Mutations in a minibinder against a Rhodospirillales exonuclease domain-containing protein

Target sequence: MIQDAPDLSQYVSLDCEASGLEPPARTYPVSVGLCFPDLTTRHWLIRPAEAWLDWPWDPAAETIHGISRELLQSKGLPVEQVAVELADVVAGRTCVSDSDRDIGWIRTLYRAAGQDGAPFPHQEWHNVLEATAKARVSSAIAGLALIDDAVHGARRRFPPTHRADEDARTVMATLRLIAGLDP

Starting binder sequence: MSRIEIIRRFFERNLKNGGVDPDDMLEILRVFAERVRTSPGPNSEEAEQEWREIEKLLEEYRR

Computed backbone of the complex, before any changes:
């Protein structure tokens, strides 16, 4: 018997692009993307905070996401503005990311904006995937199959592109599929 | 994120939460390994990596 799936209206997916992956304590977000349950998206470029200017910049990350430091300086929004706008758009929902690195990067953003952390809940997606699978199927094997099918189905429909809003859309499409909706 | 990372996180949470008996976890791994073998990912290199990681998980559970 399939039980009730989580209400997706409480969620927004979130993905970041970053200066690099290492060392984790000295990486910063360069863009943030959101995707809502209806698959609409939002995107911000982030002007690096003063505190981040002497942290490493990884050329391999730039090659992957295509965002130069020059672009961030010319088109990025100040961290204080991104922090306010992001919170307003999230509007009390829980953010869901496919990596805990995104949680760390959002914390880094809010600290640079003078806050102790984000003013909204932020989860790595395994909790949501597992809770939804347990609500929909009664066996662990069926649950793993449901998760596996949702991840691959979402990636077929919305291949990741290394643009934060589009990659957030792939995350939300995964949530939609495991909840029994169209991607 | 890879197929194996999904499985690894699922097992870690179920072991911590006590939701599934370790003997059942081994059987779940065997069934999922067959799924990977018969329906591999989008390329042969990724599929081989996934299989090697699943074999490592099976070995960890046997100990």
């Amino acid at each position: 018997m399939i039980q009730d799936a989580p209400d997706l209206s409480q969620y927004v997916s979130l993905d970041c692009e970053a200066s690099g992956l290492e060392p984790p304590a000295r990486t910063y977000p360069v863009s943030v993307g959101l995707c809502f349950p209806d698959l609409t998206t939002r995107h911000w470029l982030i002007r690096p905070a003063e505190a981040w200017l002497d942290w490493p910049w990884d050329p391999a990350a730039e090659t992957i996401h295509g965002i130069s430091r020059e672009l961030l300086q010319s088109k990025g929004l100040p961290v204080e503005q991104v922090a306010v706008e992001l919170a307003d758009v999230v509007a009390g929902r829980t953010c869901v990311s496919d990596s805990d690195r995104d949680i760390g990067w959002i914390r880094t953003l809010y600290r640079a904006a003078g806050q102790d952390g984000a003013p909204f809940p932020h989860q790595e997606w395994h909790n949501v995937l597992e809770a939804t699978a347990k609500a929909r199927v009664s066996s662990a094997i069926a649950g793993l199959a449901l998760i596996d099918d949702a991840v691959h189905g979402a990636r077929r429909r919305f291949p990741p592109t290394h643009r934060a809003d589009e990659d957030a859309r792939t995350v939300m499409a995964t949530l939609r599929l495991i909840a029994g909706l169209d991607p | 994120m890879s197929r194996i990372e999904i499985i690894r996180r699922f097992f870690e949470r179920n072991l911590k939460n006590g939701g599934v008996d370790p003997d059942d976890m081994l059987e779940i791994l065997r069934v999922f390994a067959e799924r990977v073998r018969t329906s591999p990912g989008p390329n042969s290199e990724e599929a081989e990596q996934e299989w090697r990681e699943i074999e490592k998980l099976l070995e960890e559970y046997r100990r």

The site on this exonuclease domain-containing protein is mostly helical. It combines nonpolar residues (Trp125, Leu129, Ala140, Ile141, Leu144, Ala145, Ile147, Val151) with acidic ones (Asp98, Glu124, Glu130, Asp148, Asp149), His126, His152, Arg155 and Arg156. All structures and binding effects described here are computed, not measured.

Each variant is compared with the reference, the best design so far. The first reference is the starting binder, a helical protein of 63 residues for which no binding pose can be modelled with confidence.

1. I28W, in the binder's second helix, lowers predicted affinity. Tryptophan offers a much larger nonpolar surface than isoleucine, but the binder has no reliable placement with either residue, so contacts cannot explain the loss.

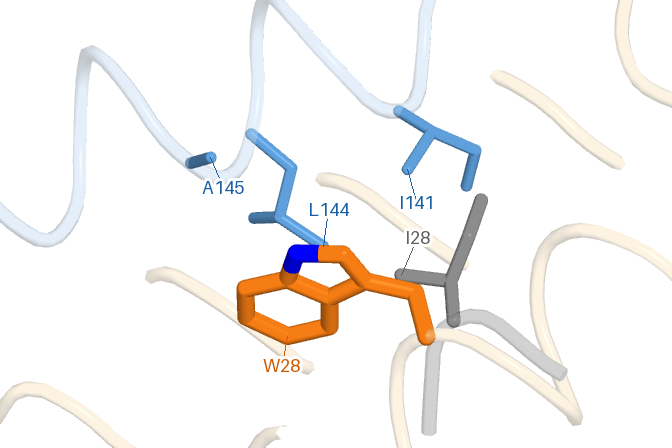
I28W near target Ile141, Leu144 and Ala145, with the old binder laid onto the new pose; the old side chain is gray, the new one orange and the target's residues blue. Dashes in these pictures mark polar contacts in a single prediction; the text goes by what most predictions agree on, which may be fewer bonds.

2. With F32Y, also in the second helix, predicted affinity is lower. The mutation adds a hydroxyl to the aromatic ring, and the pose stays too uncertain to show what that group meets.

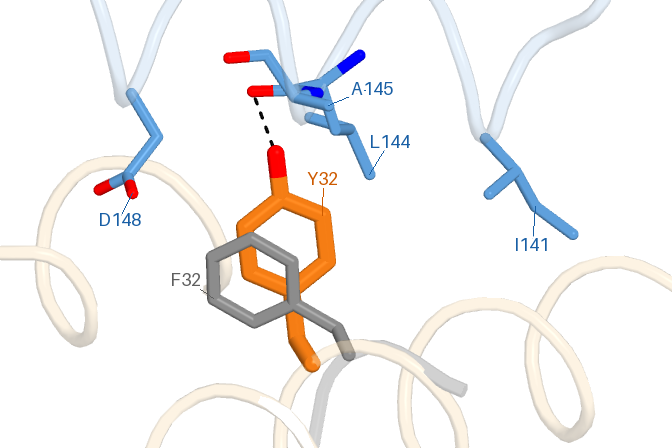
F32Y beside target Ile141, Leu144, Ala145 and Asp148.

3. I28N gives a lower predicted affinity. Asparagine is polar and generally a poorer helix former than isoleucine, which may matter, although no dependable contacts support that reading.

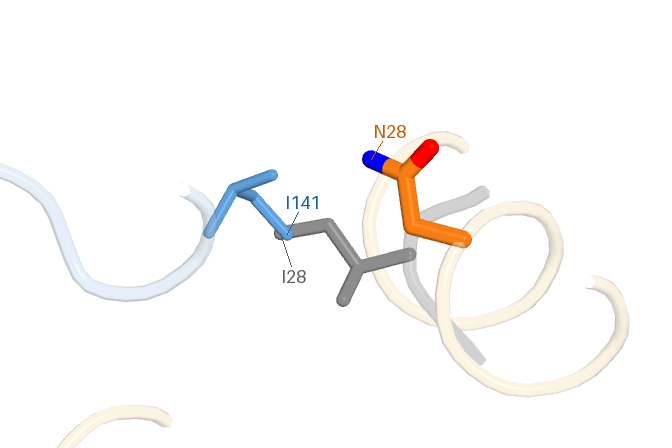
I28N near target Ile141, with the old binder laid onto the new pose.

4. Predicted affinity is lower with R3Y, near the start of the binder's first helix. An aromatic ring replaces a flexible, positively charged side chain, and the binder's position remains unresolved.

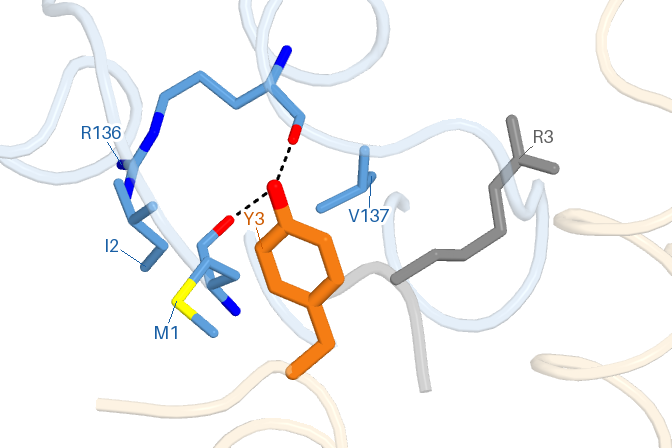
R3Y near target Met1, Ile2, Arg136 and Val137, with the old binder superimposed on the new pose.

5. I7L, in the first helix, leaves predicted affinity about the same. The exchange preserves size and nonpolar character while moving a branch point, and neither form docks convincingly. The reference keeps Ile7.

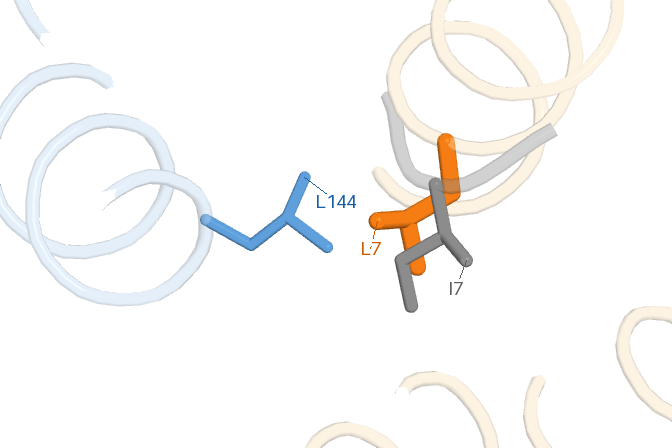
I7L beside target Leu144.

6. R35I, in the second helix, reduces predicted affinity. A long cationic side chain gives way to a short, branched hydrocarbon, with no trustworthy pose in which to trace the effect.

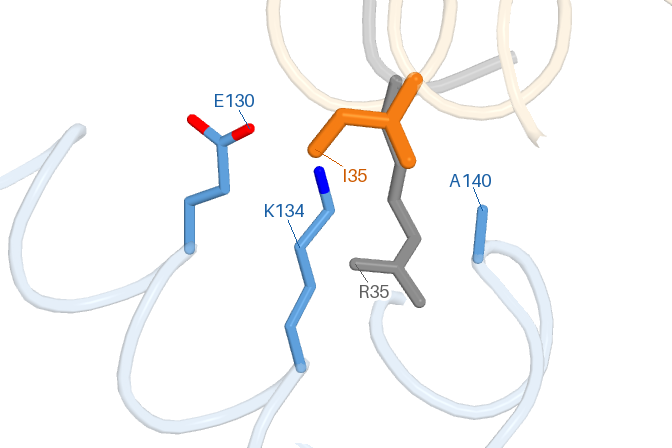
R35I near target Glu130, Lys134 and Ala140, with the old binder laid onto the new pose.

7. For R3N, predicted affinity is lower. Asparagine can form hydrogen bonds but lacks the reach and charge of arginine; its partners, if any, cannot be identified.

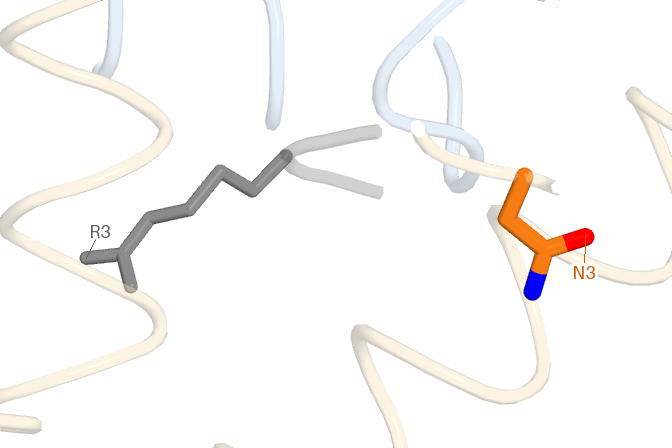
R3N, with the old binder laid onto the new pose and no target residue close enough to draw.

8. R35M lowers predicted affinity as well. The placement is still uncertain, but methionine retains much of arginine's length and flexibility, which suggests that these properties alone are insufficient here.

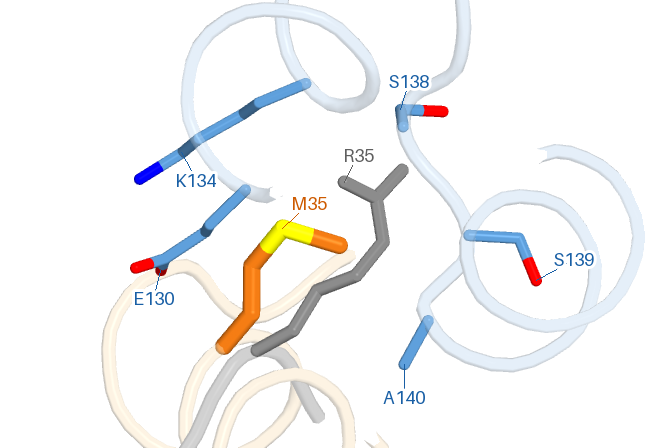
R35M near target Glu130, Lys134, Ser138, Ser139 and Ala140, with the old binder superimposed on the new pose.

9. Reversing the charge with R35E yields a lower predicted affinity. No reliable contacts emerge. All three substitutions at this position remove a positive charge, which might be valuable against a site rich in acidic residues.

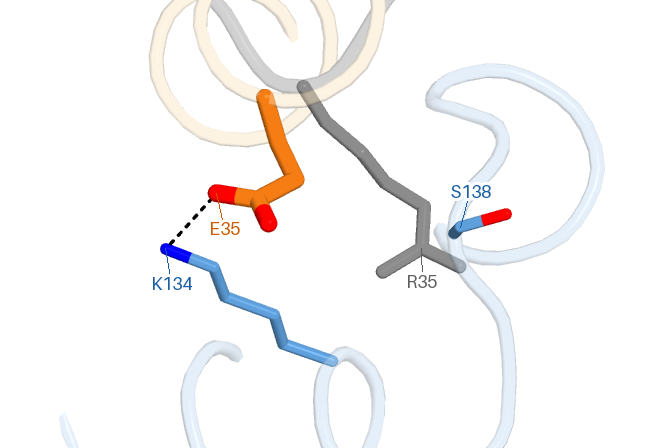
R35E near target Lys134 and Ser138, with the old binder laid onto the new pose.

10. With R3Q, predicted affinity is again lower, and the pose remains undetermined. Aromatic, short polar and longer polar residues have all fallen short of Arg3, so its charge is a plausible common factor.

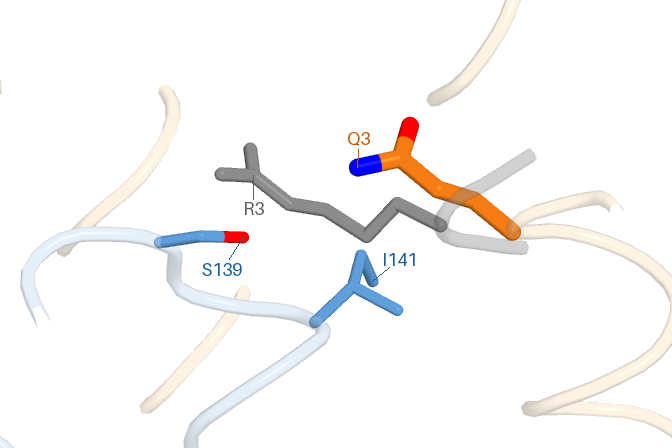
R3Q near target Ser139 and Ile141, with the old binder superimposed on the new pose.

11. V31T, in the second helix, makes little difference to predicted affinity. Threonine resembles valine in shape, with a hydroxyl in place of a methyl group. Neither gives a well-defined complex, and the starting binder remains the reference.

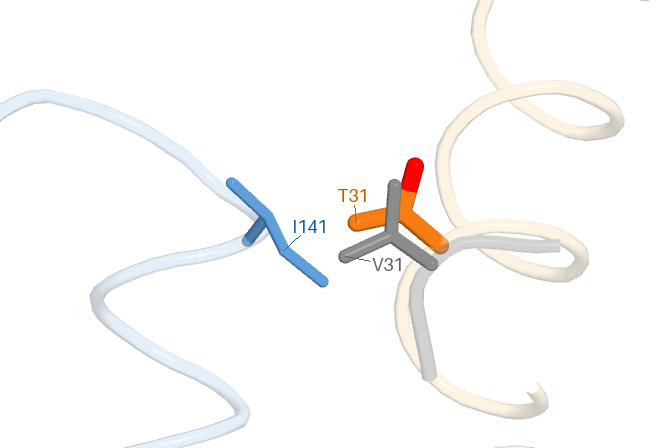
V31T beside target Ile141.

12. With R13Y, in the first helix, predicted affinity is far higher. Whereas the Arg13 binder has no reliable placement, Tyr13 rests against target His126, Asn127, Glu130 and Lys134. Tyrosine plausibly suits this polar patch because its flat ring can lie against side chains while its hydroxyl tolerates water. Removing a positive charge near Lys134 may also help. This variant becomes the reference.

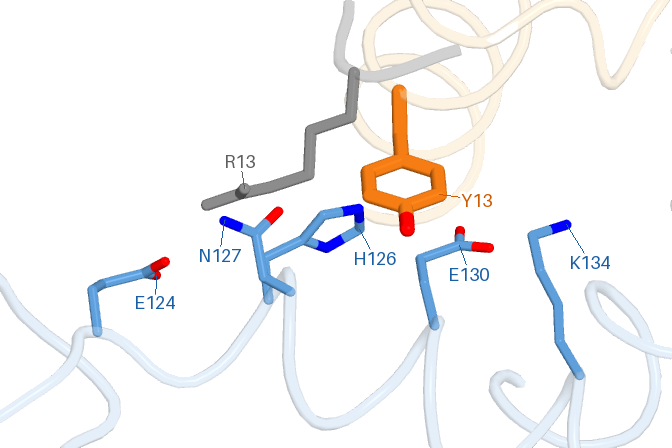
R13Y among target Glu124, His126, Asn127, Glu130 and Lys134.

13. F10Y, in the first helix of the new reference, makes predicted affinity far lower. Phe10 packs against target Ala140 and Leu144. Tyr10 keeps these contacts, also meets Glu130 and Gly143, and hydrogen-bonds to the backbone of Ala140. Elsewhere, binder Ile28 gains contact with Ala140, while binder Asn14 loses its hydrogen bond to Glu130. That loss, or the cost of fitting a hydroxyl into a largely nonpolar setting, may outweigh the added contacts. Phe10 is retained.

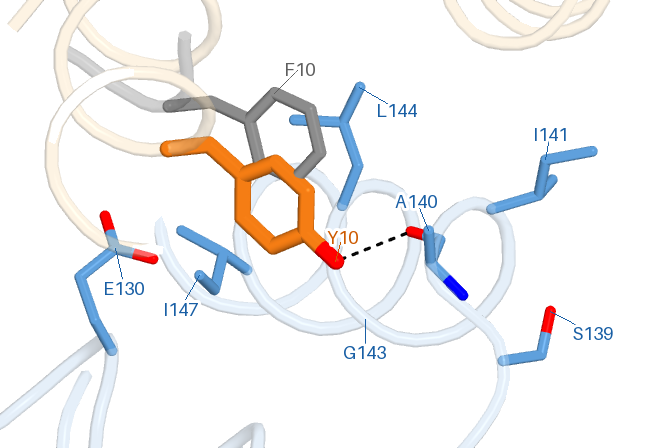
F10Y among target Glu130, Ala140, Gly143, Leu144 and Ile147.

14. Predicted affinity is lower with G41E, in the loop after the second helix. Gly41 has no persistent contact with the target, whereas Glu41 forms a salt bridge with target Arg156, so the contacts do not account for the result. Glycine permits backbone angles unfavorable to other residues, and this position, between binder Pro40 and Pro42, may need that freedom. The reference is unchanged.

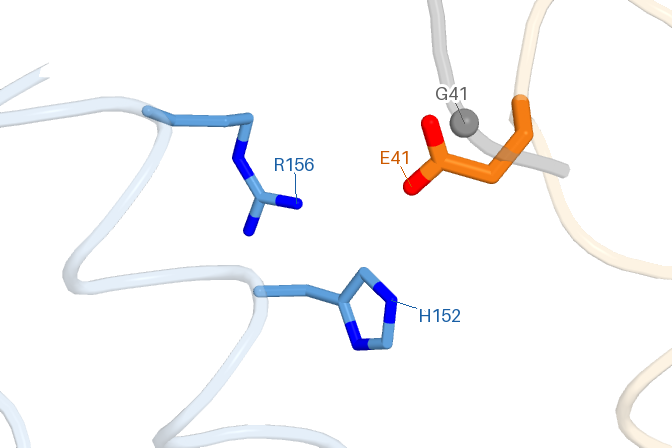
G41E beside target His152 and Arg156.

15. I28W, now made in the Tyr13 reference, raises predicted affinity. Ile28 contacts target Ile141, while the broader ring of Trp28 covers both Ile141 and Leu144, probably burying more of this nonpolar patch. The pose also shifts. Binder Met1 leaves target Trp125 and makes a backbone hydrogen bond to Arg155, and binder Ile6 now packs against Trp125. Binder Arg3 trades packing against Asp148 for packing against Val151, and binder Ile7 loses contact with Leu144. The gain may therefore reflect the whole rearrangement. The same mutation is unfavorable in variant 1, which suggests that the larger ring helps only once Tyr13 has helped to establish a pose. Trp28 is kept.

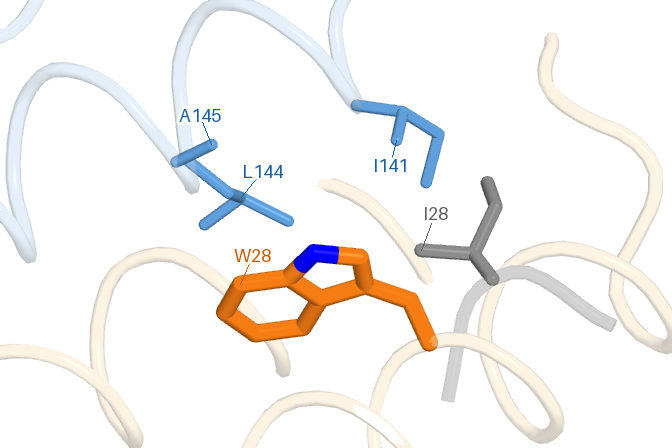
I28W beside target Ile141, Leu144 and Ala145.

The best design overall is variant 15, which carries R13Y and I28W. Its predicted affinity is far higher than that of the starting binder, and its interface is modelled with confidence.

Final binder sequence: MSRIEIIRRFFEYNLKNGGVDPDDMLEWLRVFAERVRTSPGPNSEEAEQEWREIEKLLEEYRR

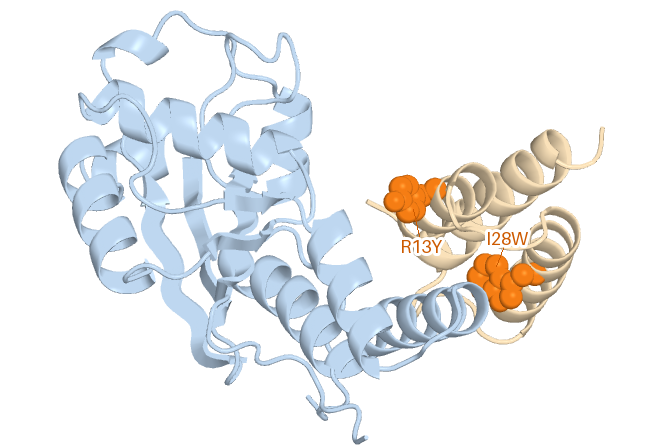
The whole final complex, with the target pale blue, the binder pale orange and the side chains that differ from the start as orange spheres.

Against this target, the predictions favor a nonpolar center supplied by the binder's first two helices. In the final model, Phe10 lies against target His126, Leu129, Glu130 and Ile147, Ile6 against Trp125 and Val151, and Ile7 against Ile147 and Asp148. From the second helix, Trp28 covers target Ile141 and Leu144, Met25 also meets Leu144, and Phe32 packs against Asp148. Tyrosine at position 13 brings the large predicted gain and is the background in which tryptophan at 28 helps, although Tyr13 is not among the final pose's contacts.

Around this center, the predictions favor complementary charges. Binder Arg3 forms a salt bridge with target Asp148 and a hydrogen bond with His152, while binder Arg35 pairs with Asp148 and Asp149 and hydrogen-bonds to the backbone of Ala145. These roles fit the losses on replacing either arginine, though those variants lack reliable poses. Binder Arg9 pairs with target Glu124 and binder Glu46 with Arg155, both untested by mutation. The loop at Ser39, Pro40 and Pro42 meets target His152 and Arg156, partly through backbone hydrogen bonds.

The predictions disfavor removing the arginine at 3 or 35, asparagine at 28, glutamate in place of Gly41, and a ring hydroxyl at 32 or especially at 10. An added hydrogen bond or salt bridge does not by itself ensure higher predicted affinity.